# Heavy- and Light-Chain Swaps in an Antibody Fv Against PurS

The target is the phosphoribosylformylglycinamidine synthase subunit PurS from Halobacteria, shown here as a sequence that may be one domain of it.

Target sequence: MAAYTASVTVRLKPGVLDPEAETTKRALERLDFELEGLRSADRFEIDMEAMSADAAADRADAMATRLLANPTIHDYTVEVDPAETKPTQAEPTSADPASVDPTDADPASEVPEEETPR

Starting Fv, heavy then light chain, numbered sequentially along each chain: VH: EVQLVESGGGLVQPGGSLRLSCAASGFTFSDFLMHWVRQAPGKGLEWVAYIYPSNGDTSYADSVKGRFTISADTSKNTAYLQMNSLRAEDTAVYYCARSRVATGSGINYWGQGTLVTVSS VL: DIQMTQSPSSLSASVGDRVTITCRASQSFDFGVAWYQQKPGKAPKLLIYSASRLRSGVPSRFSGSRSGTDFTLTISSLQPEDFATYYCQQSYGGVYTFGQGTKVEIK

Predicted starting complex, target first:
Amino acid sequence: MAAYTASVTVRLKPGVLDPEAETTKRALERLDFELEGLRSADRFEIDMEAMSADAAADRADAMATRLLANPTIHDYTVEVDPAETKPTQAEPTSADPASVDPTDADPASEVPEEETPR
Amino acid sequence: EVQLVESGGGLVQPGGSLRLSCAASGFTFSDFLMHWVRQAPGKGLEWVAYIYPSNGDTSYADSVKGRFTISADTSKNTAYLQMNSLRAEDTAVYYCARSRVATGSGINYWGQGTLVTVSS
Amino acid sequence: DIQMTQSPSSLSASVGDRVTITCRASQSFDFGVAWYQQKPGKAPKLLIYSASRLRSGVPSRFSGSRSGTDFTLTISSLQPEDFATYYCQQSYGGVYTFGQGTKVEIK
Repeated sequence: MAAYTASVTVRLKPGVLDPEAETTKRALERLDFELEGLRSADRFEIDMEAMSADAAADRADAMATRLLANPTIHDYTVEVDPAETKPTQAEPTSADPASVDPTDADPASEVPEEETPR
Repeated sequence: EVQLVESGGGLVQPGGSLRLSCAASGFTFSDFLMHWVRQAPGKGLEWVAYIYPSNGDTSYADSVKGRFTISADTSKNTAYLQMNSLRAEDTAVYYCARSRVATGSGINYWGQGTLVTVSS
Repeated sequence: DIQMTQSPSSLSASVGDRVTITCRASQSFDFGVAWYQQKPGKAPKLLIYSASRLRSGVPSRFSGSRSGTDFTLTISSLQPEDFATYYCQQSYGGVYTFGQGTKVEIK
């Protein structure tokens, strides 16, 4: 088991009306921005443990087909990366997320890497 | 341990019919697309069709529309390809394959293939 | 209806060579492609998905990239087990299209 973050990006299929995007486009034009088009997407970043990146991707895909997207009107993508940065919230073991060093993403010795739940 | 096992290939005359089967195991069958992909001798890969067993959505290559029907039986974890009005150019190894539903994810598991020969 | 034109159709290379294979889409689309390796008598194997994501267990000498409608598979240092035929594939609009293939042969 290893920790992964799956990124699921959901957008409407071509030809499906997107009234929110059109409203946003018109608002930007009223602010004097020139644009040829506007599209929006929902992005979910899901932290999970899996046996491999492929297994994590399979699970995230299932989450998308069952809940996060409607395959009839949406296209979506799934991308998985190792979760090597500060762990999330609800991890019962300990600690809040580490702050990001402006010069480097690595935690300094002053901030233990293992202050997980990272 | 995803496994896909094709069966039903063989020799058939032009105009004939054949049904291929793909027995699937090691994953939740209804969560993924099931594909047929074929490869004529000495040629490249040609996608044939997919089905999403969860809702029955299908898609077909233009070369087989109206002649081939993909289906799935979720109680048996099996996908099928009914091939009708067969032509010599349908001669190929037919692979059963599985992909995620997500666009761009690729076809990550493949069977060993079953040979279909259409000759007069 | 997006076509994928793959080049070259074949190439000869030596162990240690850097190999580049290109696949060009007939139209622009927002999603990446997949790359496959196939050896004679075997089913294809997925190497790369979403243009640049390596499948688990694929050696890091394989990489994928995109520039507009051009997609590239690169093998940074060719190994003896890499002599095979390579295919790109797109799935935009629910229609799957493979490139014609590129055979990589030993020089």

No laboratory measurements inform this account; every structure and every binding outcome is a computational prediction.

## Heavy A102G with light R53K

The first variant was built on the starting design, which served as the initial reference. Heavy Ala102, in CDR-H3, made a backbone hydrogen bond to target Asp61 and packed against target Tyr76, Thr77 and Val78. Light Arg53, in CDR-L2, packed on target Glu79 and formed salt bridges with Glu79 and Asp81. The pair of swaps was predicted to leave binding essentially unchanged, so the reference stayed in place. Heavy Gly102 kept the backbone bond to Asp61 and added one to Tyr76, but its side-chain packing was gone. Light Lys53 still packed on Glu79 and held the bridge to Asp81. Lysine's retained positive charge probably helped preserve the contact with this acidic strand.

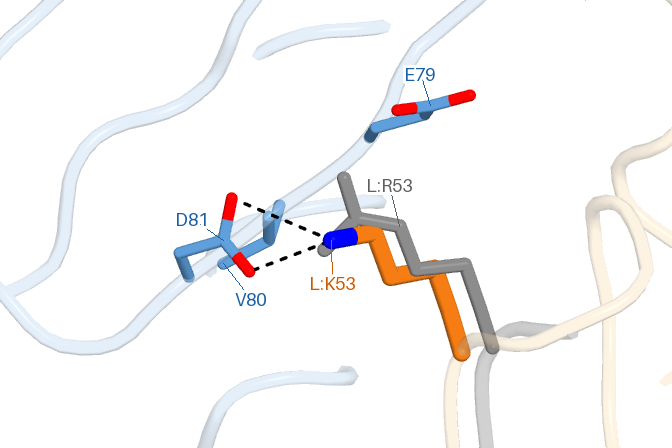
Close-up of light R53K with target residues Glu79, Val80 and Asp81; the old side chain is gray, the new one orange and the target's residues blue. Each close-up shows one of several predicted models, with close polar atoms joined by dashes; the text follows the consensus of the predictions, so the two can differ.

## Heavy S54Y

Heavy Ser54, in CDR-H2, had no steady contact with the target in the reference. Replacing it with tyrosine alone gave a variant expected to bind about as well, and it was not carried forward. Heavy Tyr54 only grazed target Arg66, on a helix, while the salt bridge between light Asp30 and target Arg11 disappeared. The larger aromatic side chain probably found too little to rest against in this pose to matter.

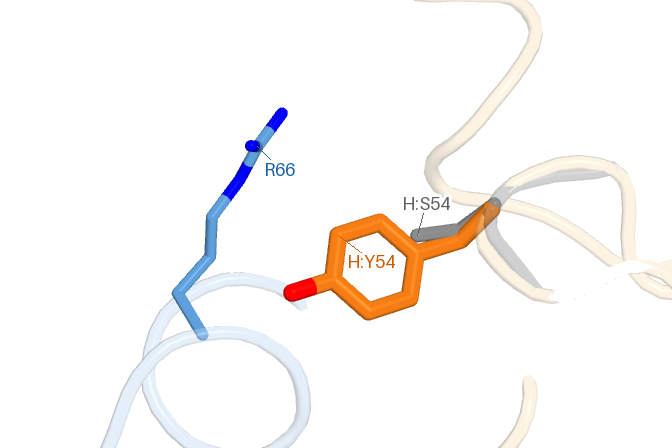
Close-up of heavy S54Y near target Arg66, with the old binder laid onto the new pose.

## Heavy F32N, heavy Y52R and light R53L

Three swaps were combined here. Heavy Phe32, in CDR-H1, packed on target Asp58; heavy Tyr52, in CDR-H2, hydrogen-bonded to and packed on target Thr65; light Arg53 made its contacts with Glu79 and Asp81. The variant scored level with the reference, which was retained. The pose shifted. Heavy Asn32 lost steady contact, heavy Arg52 brushed Thr65 and Pro71, and light Leu53 lightly touched Glu79 and Val80. Heavy Val101 also lost its packing on Thr65. In return, light Tyr49 and Ser56 gained hydrogen bonds to target Asp54, which may have offset the losses.

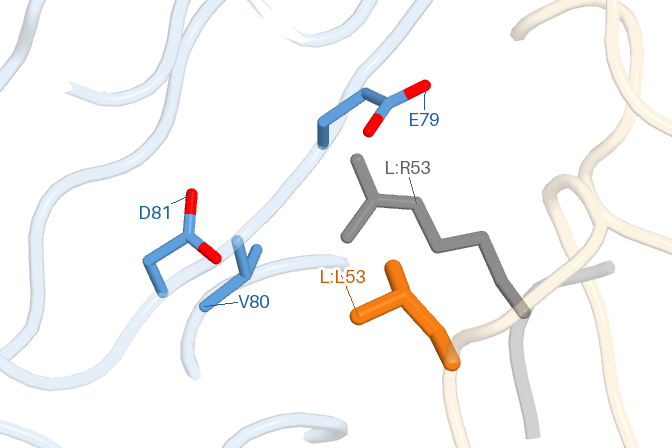
Close-up of light R53L with target residues Glu79, Val80 and Asp81.

## Light F31Y with light S50D

Light Phe31, in CDR-L1, packed on target Thr77, while light Ser50, in CDR-L2, made no steady contact. With both swapped, no meaningful change in binding was predicted, and the reference carried on. Light Tyr31 kept the packing on Thr77, as might be expected of another aromatic ring. Light Asp50 sat close to target Glu79, a pairing of like charges that is unfavorable in principle. The pose shifted and the bridge from light Asp30 to target Arg11 was lost, yet the ranking showed no clear cost.

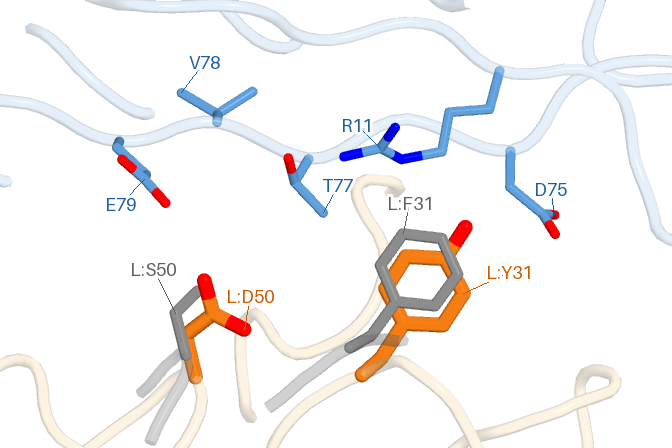
Close-up of light F31Y and light S50D with target residues Arg11, Asp75, Thr77, Val78 and Glu79.

## Heavy A102L with light S56G

This variant returned to heavy Ala102, with its backbone bond to Asp61 and its packing on Tyr76, Thr77 and Val78. It also changed light Ser56, in CDR-L2, whose side chain hydrogen-bonded to the backbone of target Asp54. A large predicted loss followed, and the reference was kept. The model did not settle on a trustworthy arrangement, so no new contacts can be described. Leucine may have been too bulky for the place alanine occupied, but the loss of the serine side chain could also have contributed.

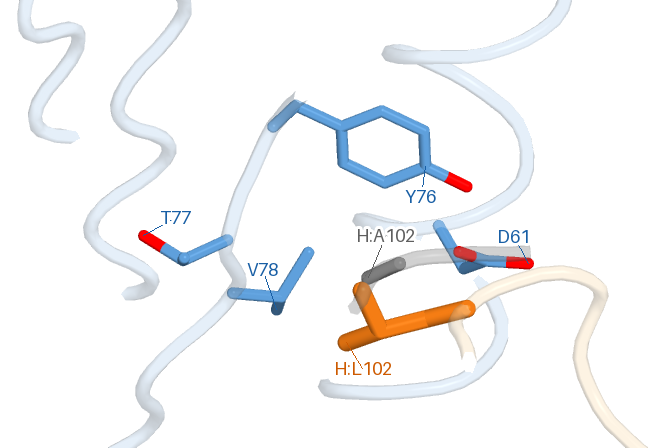
Close-up of heavy A102L with target residues Asp61, Tyr76, Thr77 and Val78.

## Heavy R98T with heavy A102V

Both swaps lay in CDR-H3. Heavy Arg98 formed a salt bridge with target Asp58, and heavy Ala102 made the strand and helix contacts already described. The variant ranked far below the reference, which remained the basis for further work. Its binding pose was again too uncertain to read. Threonine cannot replace arginine's charge opposite Asp58, and valine is bulkier than alanine; either change, or both, could underlie the drop.

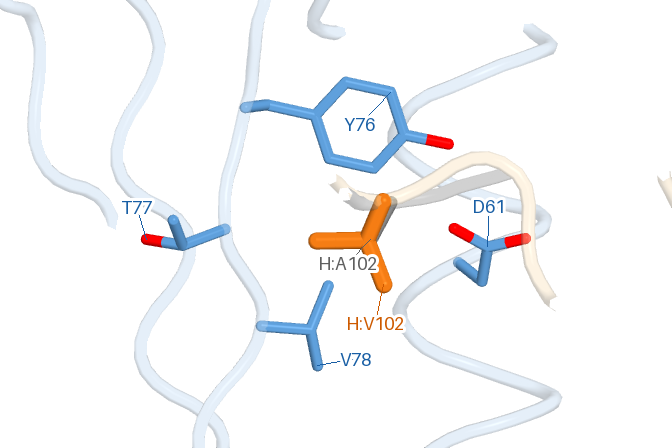
Close-up of heavy A102V with target residues Asp61, Tyr76, Thr77 and Val78.

## Light R55P

Light Arg55, in CDR-L2, only skimmed target Asp54 despite their opposite charges. Its swap to proline, tested alone, was predicted to be neutral, and the reference was not replaced. Light Pro55 touched Asp54 just as lightly. Nearby, light Ser56 gained hydrogen bonds to Asp54, whereas light Asp30 lost its bridge to target Arg11. Because the arginine had made so little contact, removing its charge probably cost little.

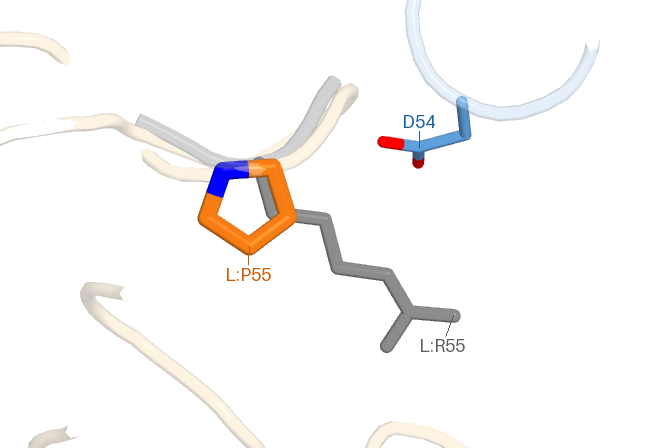
Close-up of light R55P with target Asp54.

## Light S50K with light R53L

Light Ser50 had no steady partner, while light Arg53 packed on Glu79 and bridged to both Glu79 and Asp81. Together, these CDR-L2 swaps were predicted to impair binding severely, and the reference stood. No dependable pose emerged. Leucine removes a positive charge facing two acidic residues, but light R53L had also appeared in a variant that held level. The contacts therefore do not explain the size of this loss, and the part played by lysine at position 50 was not isolated.

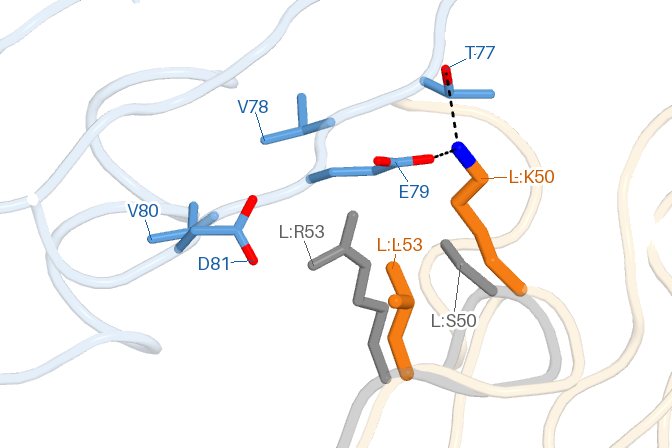
Close-up of light R53L and light S50K with target residues Thr77, Val78, Glu79, Val80 and Asp81.

## Heavy F32S, heavy Y52I and light R53K

The same three positions that had earlier carried Asn, Arg and Leu were changed again. In the reference, heavy Phe32 packed on Asp58, heavy Tyr52 contacted Thr65, and light Arg53 engaged Glu79 and Asp81. The new combination scored about the same, so it was set aside. In a shifted pose, heavy Ser32 made no steady contact, heavy Ile52 packed on target Pro71, and light Lys53 merely grazed Glu79. Heavy Val101 lost its packing on Thr65. Heavy Asp57 gained a hydrogen bond to target Thr72, and light Gly93 gained a backbone one to Asp75. These new contacts may have balanced those given up.

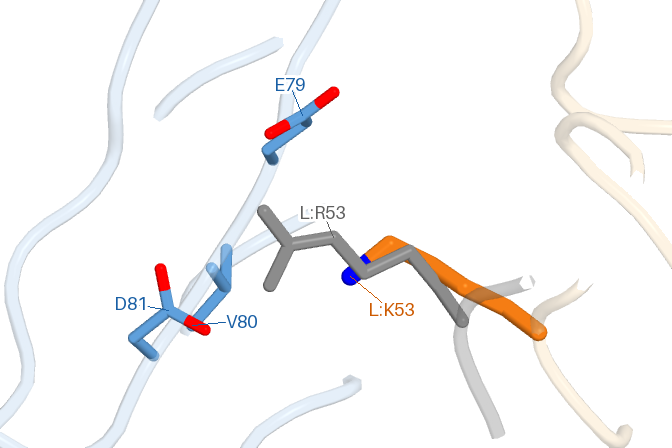
Close-up of light R53K with target residues Glu79, Val80 and Asp81.

## Light F31I with light R55S

Light Phe31 packed on Thr77, and light Arg55 barely met Asp54. Swapping both produced a variant predicted to match the reference, without displacing it. Light Ile31 lost steady contact, while light Ser55 hydrogen-bonded to Asp54. Light Ser56 also gained bonds to Asp54, and the side chain of heavy Thr103 gained one to the backbone of Tyr76. The bridge between light Asp30 and target Arg11 was absent. The added polar contacts may have compensated for the lost aromatic packing.

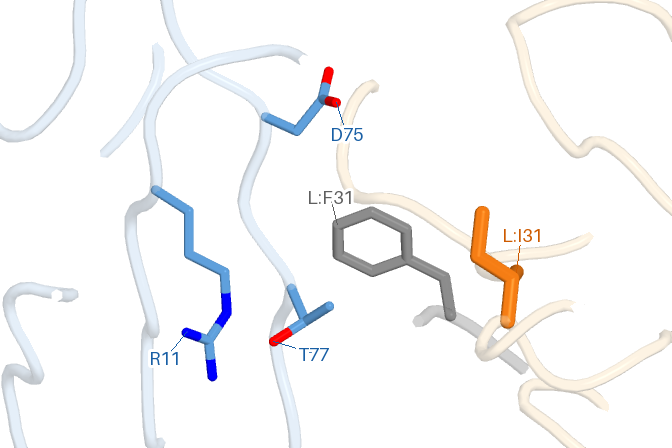
Close-up of light F31I with target residues Arg11, Asp75 and Thr77.

## Heavy D31W, heavy R98Y and light Y49F

Heavy Asp31, in CDR-H1, formed a salt bridge with target Arg66, and heavy Arg98 formed one with target Asp58. Light Tyr49, a framework residue, had no steady contact. The triple variant was expected to be a weaker binder, a plain loss, and the reference was retained. Its pose could not be modelled with confidence. Two charged residues facing opposite charges had been replaced by uncharged aromatics, which plausibly contributed, though the three effects cannot be separated.

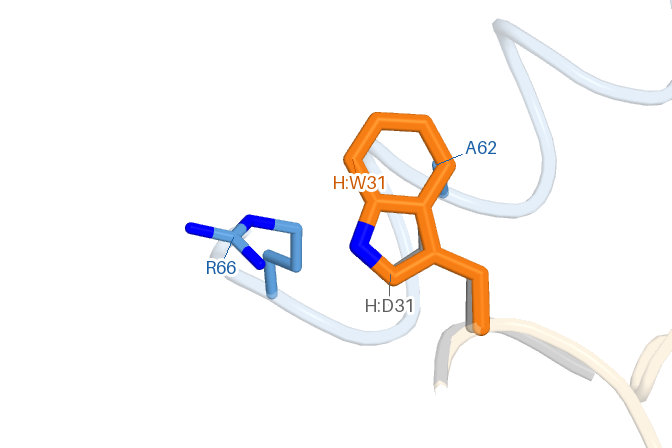
Close-up of heavy D31W with target residues Ala62 and Arg66.

## Heavy Y52L

This variant changed heavy Tyr52 alone, exchanging a residue that hydrogen-bonded to and packed on target Thr65. It was predicted to improve binding and became the new reference. Heavy Leu52 gave up the hydrogen bond but packed on both Thr65 and Pro71. The pose shifted, bringing heavy Asp31 against target Ala62, heavy Asp57 into a hydrogen bond with Thr72, and the backbone of light Ser56 into one with Asp54. A compact nonpolar side chain probably suits the surface around Pro71, with the neighboring contacts perhaps adding to the gain.

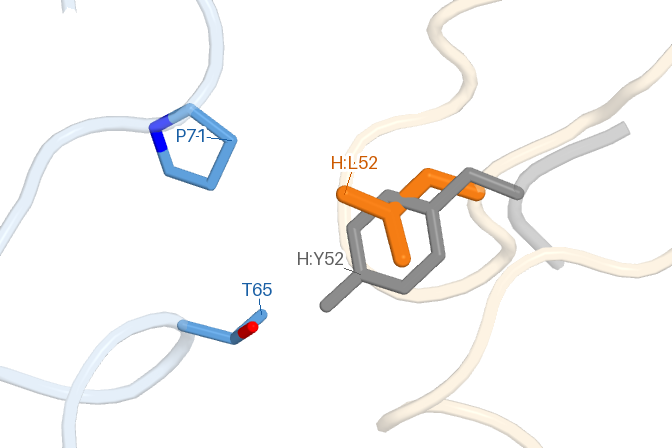
Close-up of heavy Y52L with target residues Thr65 and Pro71.

## Light R55K

In the new reference, light Arg55 formed a salt bridge with target Asp54, a firmer contact than in the starting pose. Lysine in its place ranked neither clearly higher nor clearly lower, and the Leu52 reference was kept. Light Lys55 only brushed Asp54, despite having the same charge as arginine. The bridge at this position was probably a minor contributor.

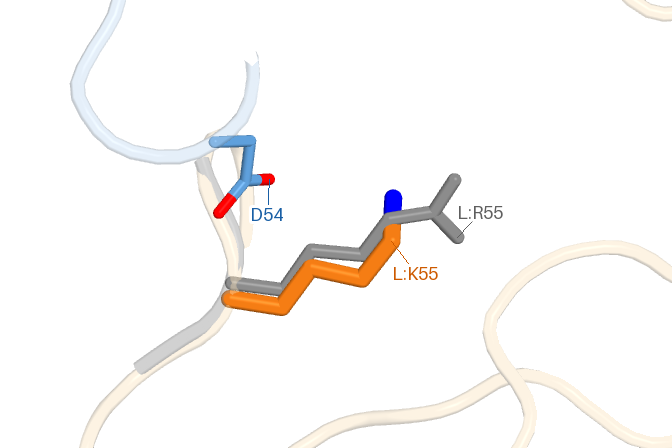
Close-up of light R55K with target Asp54.

## Heavy R100F, heavy N108R and light Y92V

Heavy Arg100, in CDR-H3, made salt bridges with target Asp54 and Asp58, a side-chain hydrogen bond to the backbone of Asp54, and packing contacts with Ala57 and Asp61. Heavy Asn108 lightly touched Asp58, and light Tyr92, in CDR-L3, packed on target Pro14. Changing all three brought a large predicted loss, leaving the reference unchanged. No reliable pose was obtained. Phenylalanine cannot supply arginine's charge to this acidic helix, a likely contributor, though the other two swaps may also have mattered.

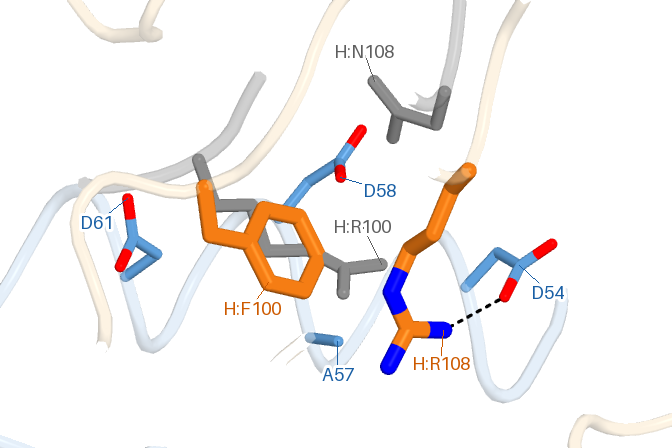
Close-up of heavy R100F and heavy N108R with target residues Asp54, Ala57, Asp58 and Asp61.

## Heavy V101N with heavy T103R

Heavy Val101 made a backbone hydrogen bond to Asp61 and packed on Tyr76. Heavy Thr103 shared a backbone-to-backbone hydrogen bond with Tyr76. With both CDR-H3 swaps in place, the variant scored above the reference and replaced it. Heavy Asn101 preserved both contacts of the valine. Heavy Arg103 kept the backbone bond and added packing on target Asp75. The attraction between arginine and this acidic residue may have helped, but the two swaps were not tested separately.

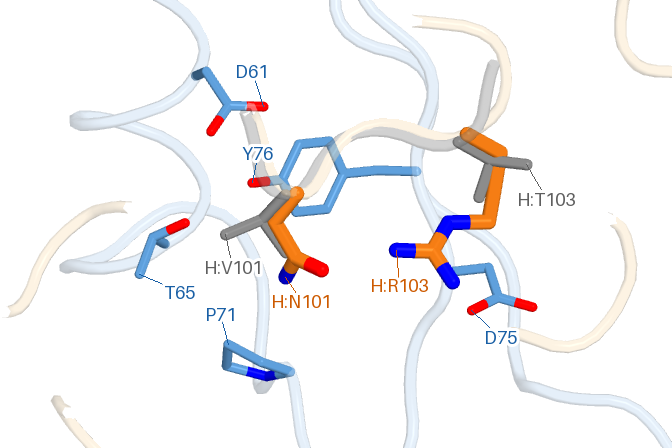
Close-up of heavy V101N and heavy T103R with target residues Asp61, Thr65, Pro71, Asp75 and Tyr76.

## Heavy S54Y, heavy N101V and light Y49F

Heavy Ser54 now lightly touched Thr65, heavy Asn101 bonded through its backbone to Asp61 and packed on Tyr76, and light Tyr49 hydrogen-bonded to Asp54. The three swaps, one of which restored the original valine, yielded a further predicted gain, and the variant became the reference. Heavy Tyr54 packed on Thr65 and Arg66, and heavy Val101 kept the contacts of asparagine. Light Phe49 lost steady contact, light Ser56 lost its bonds to Asp54, and heavy Leu52 no longer packed on Thr65. The broader aromatic contact from Tyr54 may have outweighed these losses, although the combination leaves credit unassigned.

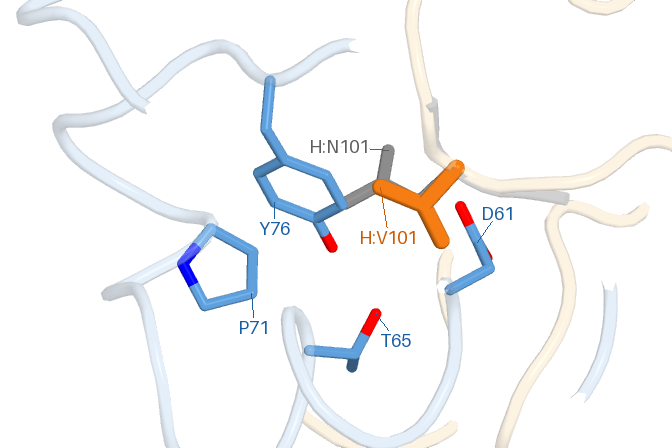
Close-up of heavy N101V with target residues Asp61, Thr65, Pro71 and Tyr76.

## Heavy T28I

Heavy Thr28, in CDR-H1, just reached target Arg66. Its swap to isoleucine was predicted to make no real difference, and the reference was left as it was. Heavy Ile28 touched Arg66 equally lightly. Exchanging a small polar side chain for a nonpolar one probably mattered little at so slight a contact.

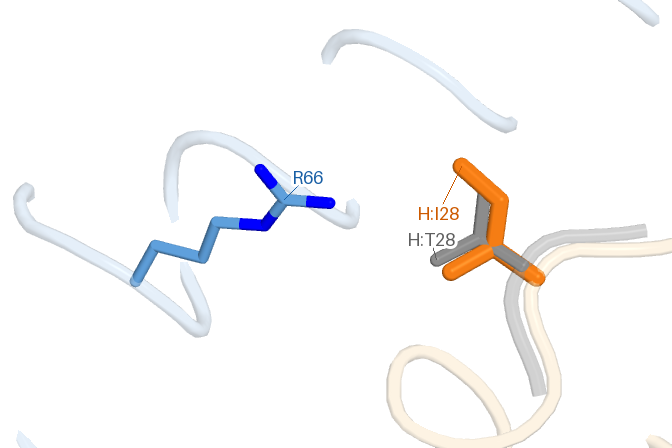
Close-up of heavy T28I with target Arg66.

## Final design

The best design overall was the variant that joined heavy Tyr54, heavy Val101 and light Phe49 to the earlier Leu52 and Arg103. It ranked far above the starting design, and its predicted interface was modelled with confidence.

Final Fv, heavy then light chain: VH: EVQLVESGGGLVQPGGSLRLSCAASGFTFSDFLMHWVRQAPGKGLEWVAYILPYNGDTSYADSVKGRFTISADTSKNTAYLQMNSLRAEDTAVYYCARSRVARGSGINYWGQGTLVTVSS VL: DIQMTQSPSSLSASVGDRVTITCRASQSFDFGVAWYQQKPGKAPKLLIFSASRLRSGVPSRFSGSRSGTDFTLTISSLQPEDFATYYCQQSYGGVYTFGQGTKVEIK

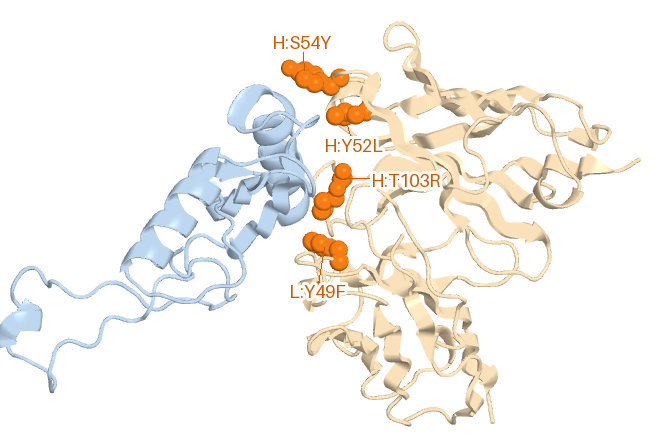
The whole final complex, with the target pale blue, the binder pale orange and the side chains that differ from the start shown as orange spheres.

## What this target wants from a binder

The predictions favor a heavy chain that brings positive charge to the acidic helix. Arg100 faces target Asp54 and Asp58, and Arg98 faces Asp58. Every variant that removed either arginine ranked lower, though always alongside other swaps. Asp31 offers the complementary charge to target Arg66, and its one replacement also came in a losing combination.

At heavy position 102, a small residue is the safer choice. Glycine was tolerated, whereas valine and leucine appeared only in variants with large predicted losses. Position 101 looks more forgiving, since valine and asparagine made the same contacts.

In CDR-H2, leucine at position 52 has the clearest support, because it improved the prediction on its own. Arginine and isoleucine there gave no net gain within larger combinations. Tyrosine at position 54 was neutral alone in the starting design but formed part of a later gain, so its value may depend on the pose. Arginine at position 103 is promising beside target Asp75, although target Lys13 lies close enough for some like-charge repulsion.

The light chain appears more tolerant. A long, positively charged residue at position 53 suits target Glu79 and Asp81, but leucine's mixed results show that it is not a strict requirement. An aromatic residue at position 31 can pack on Thr77, yet isoleucine was tolerated in combination. Position 55 accepted proline and lysine singly, and serine in a pair, without a clear change.

The predictions advise against removing the CDR-H3 arginines or enlarging heavy Ala102. Lysine at light position 50 and glycine at light position 56 also call for caution, since each appeared only in a variant with a large loss and neither was tested alone.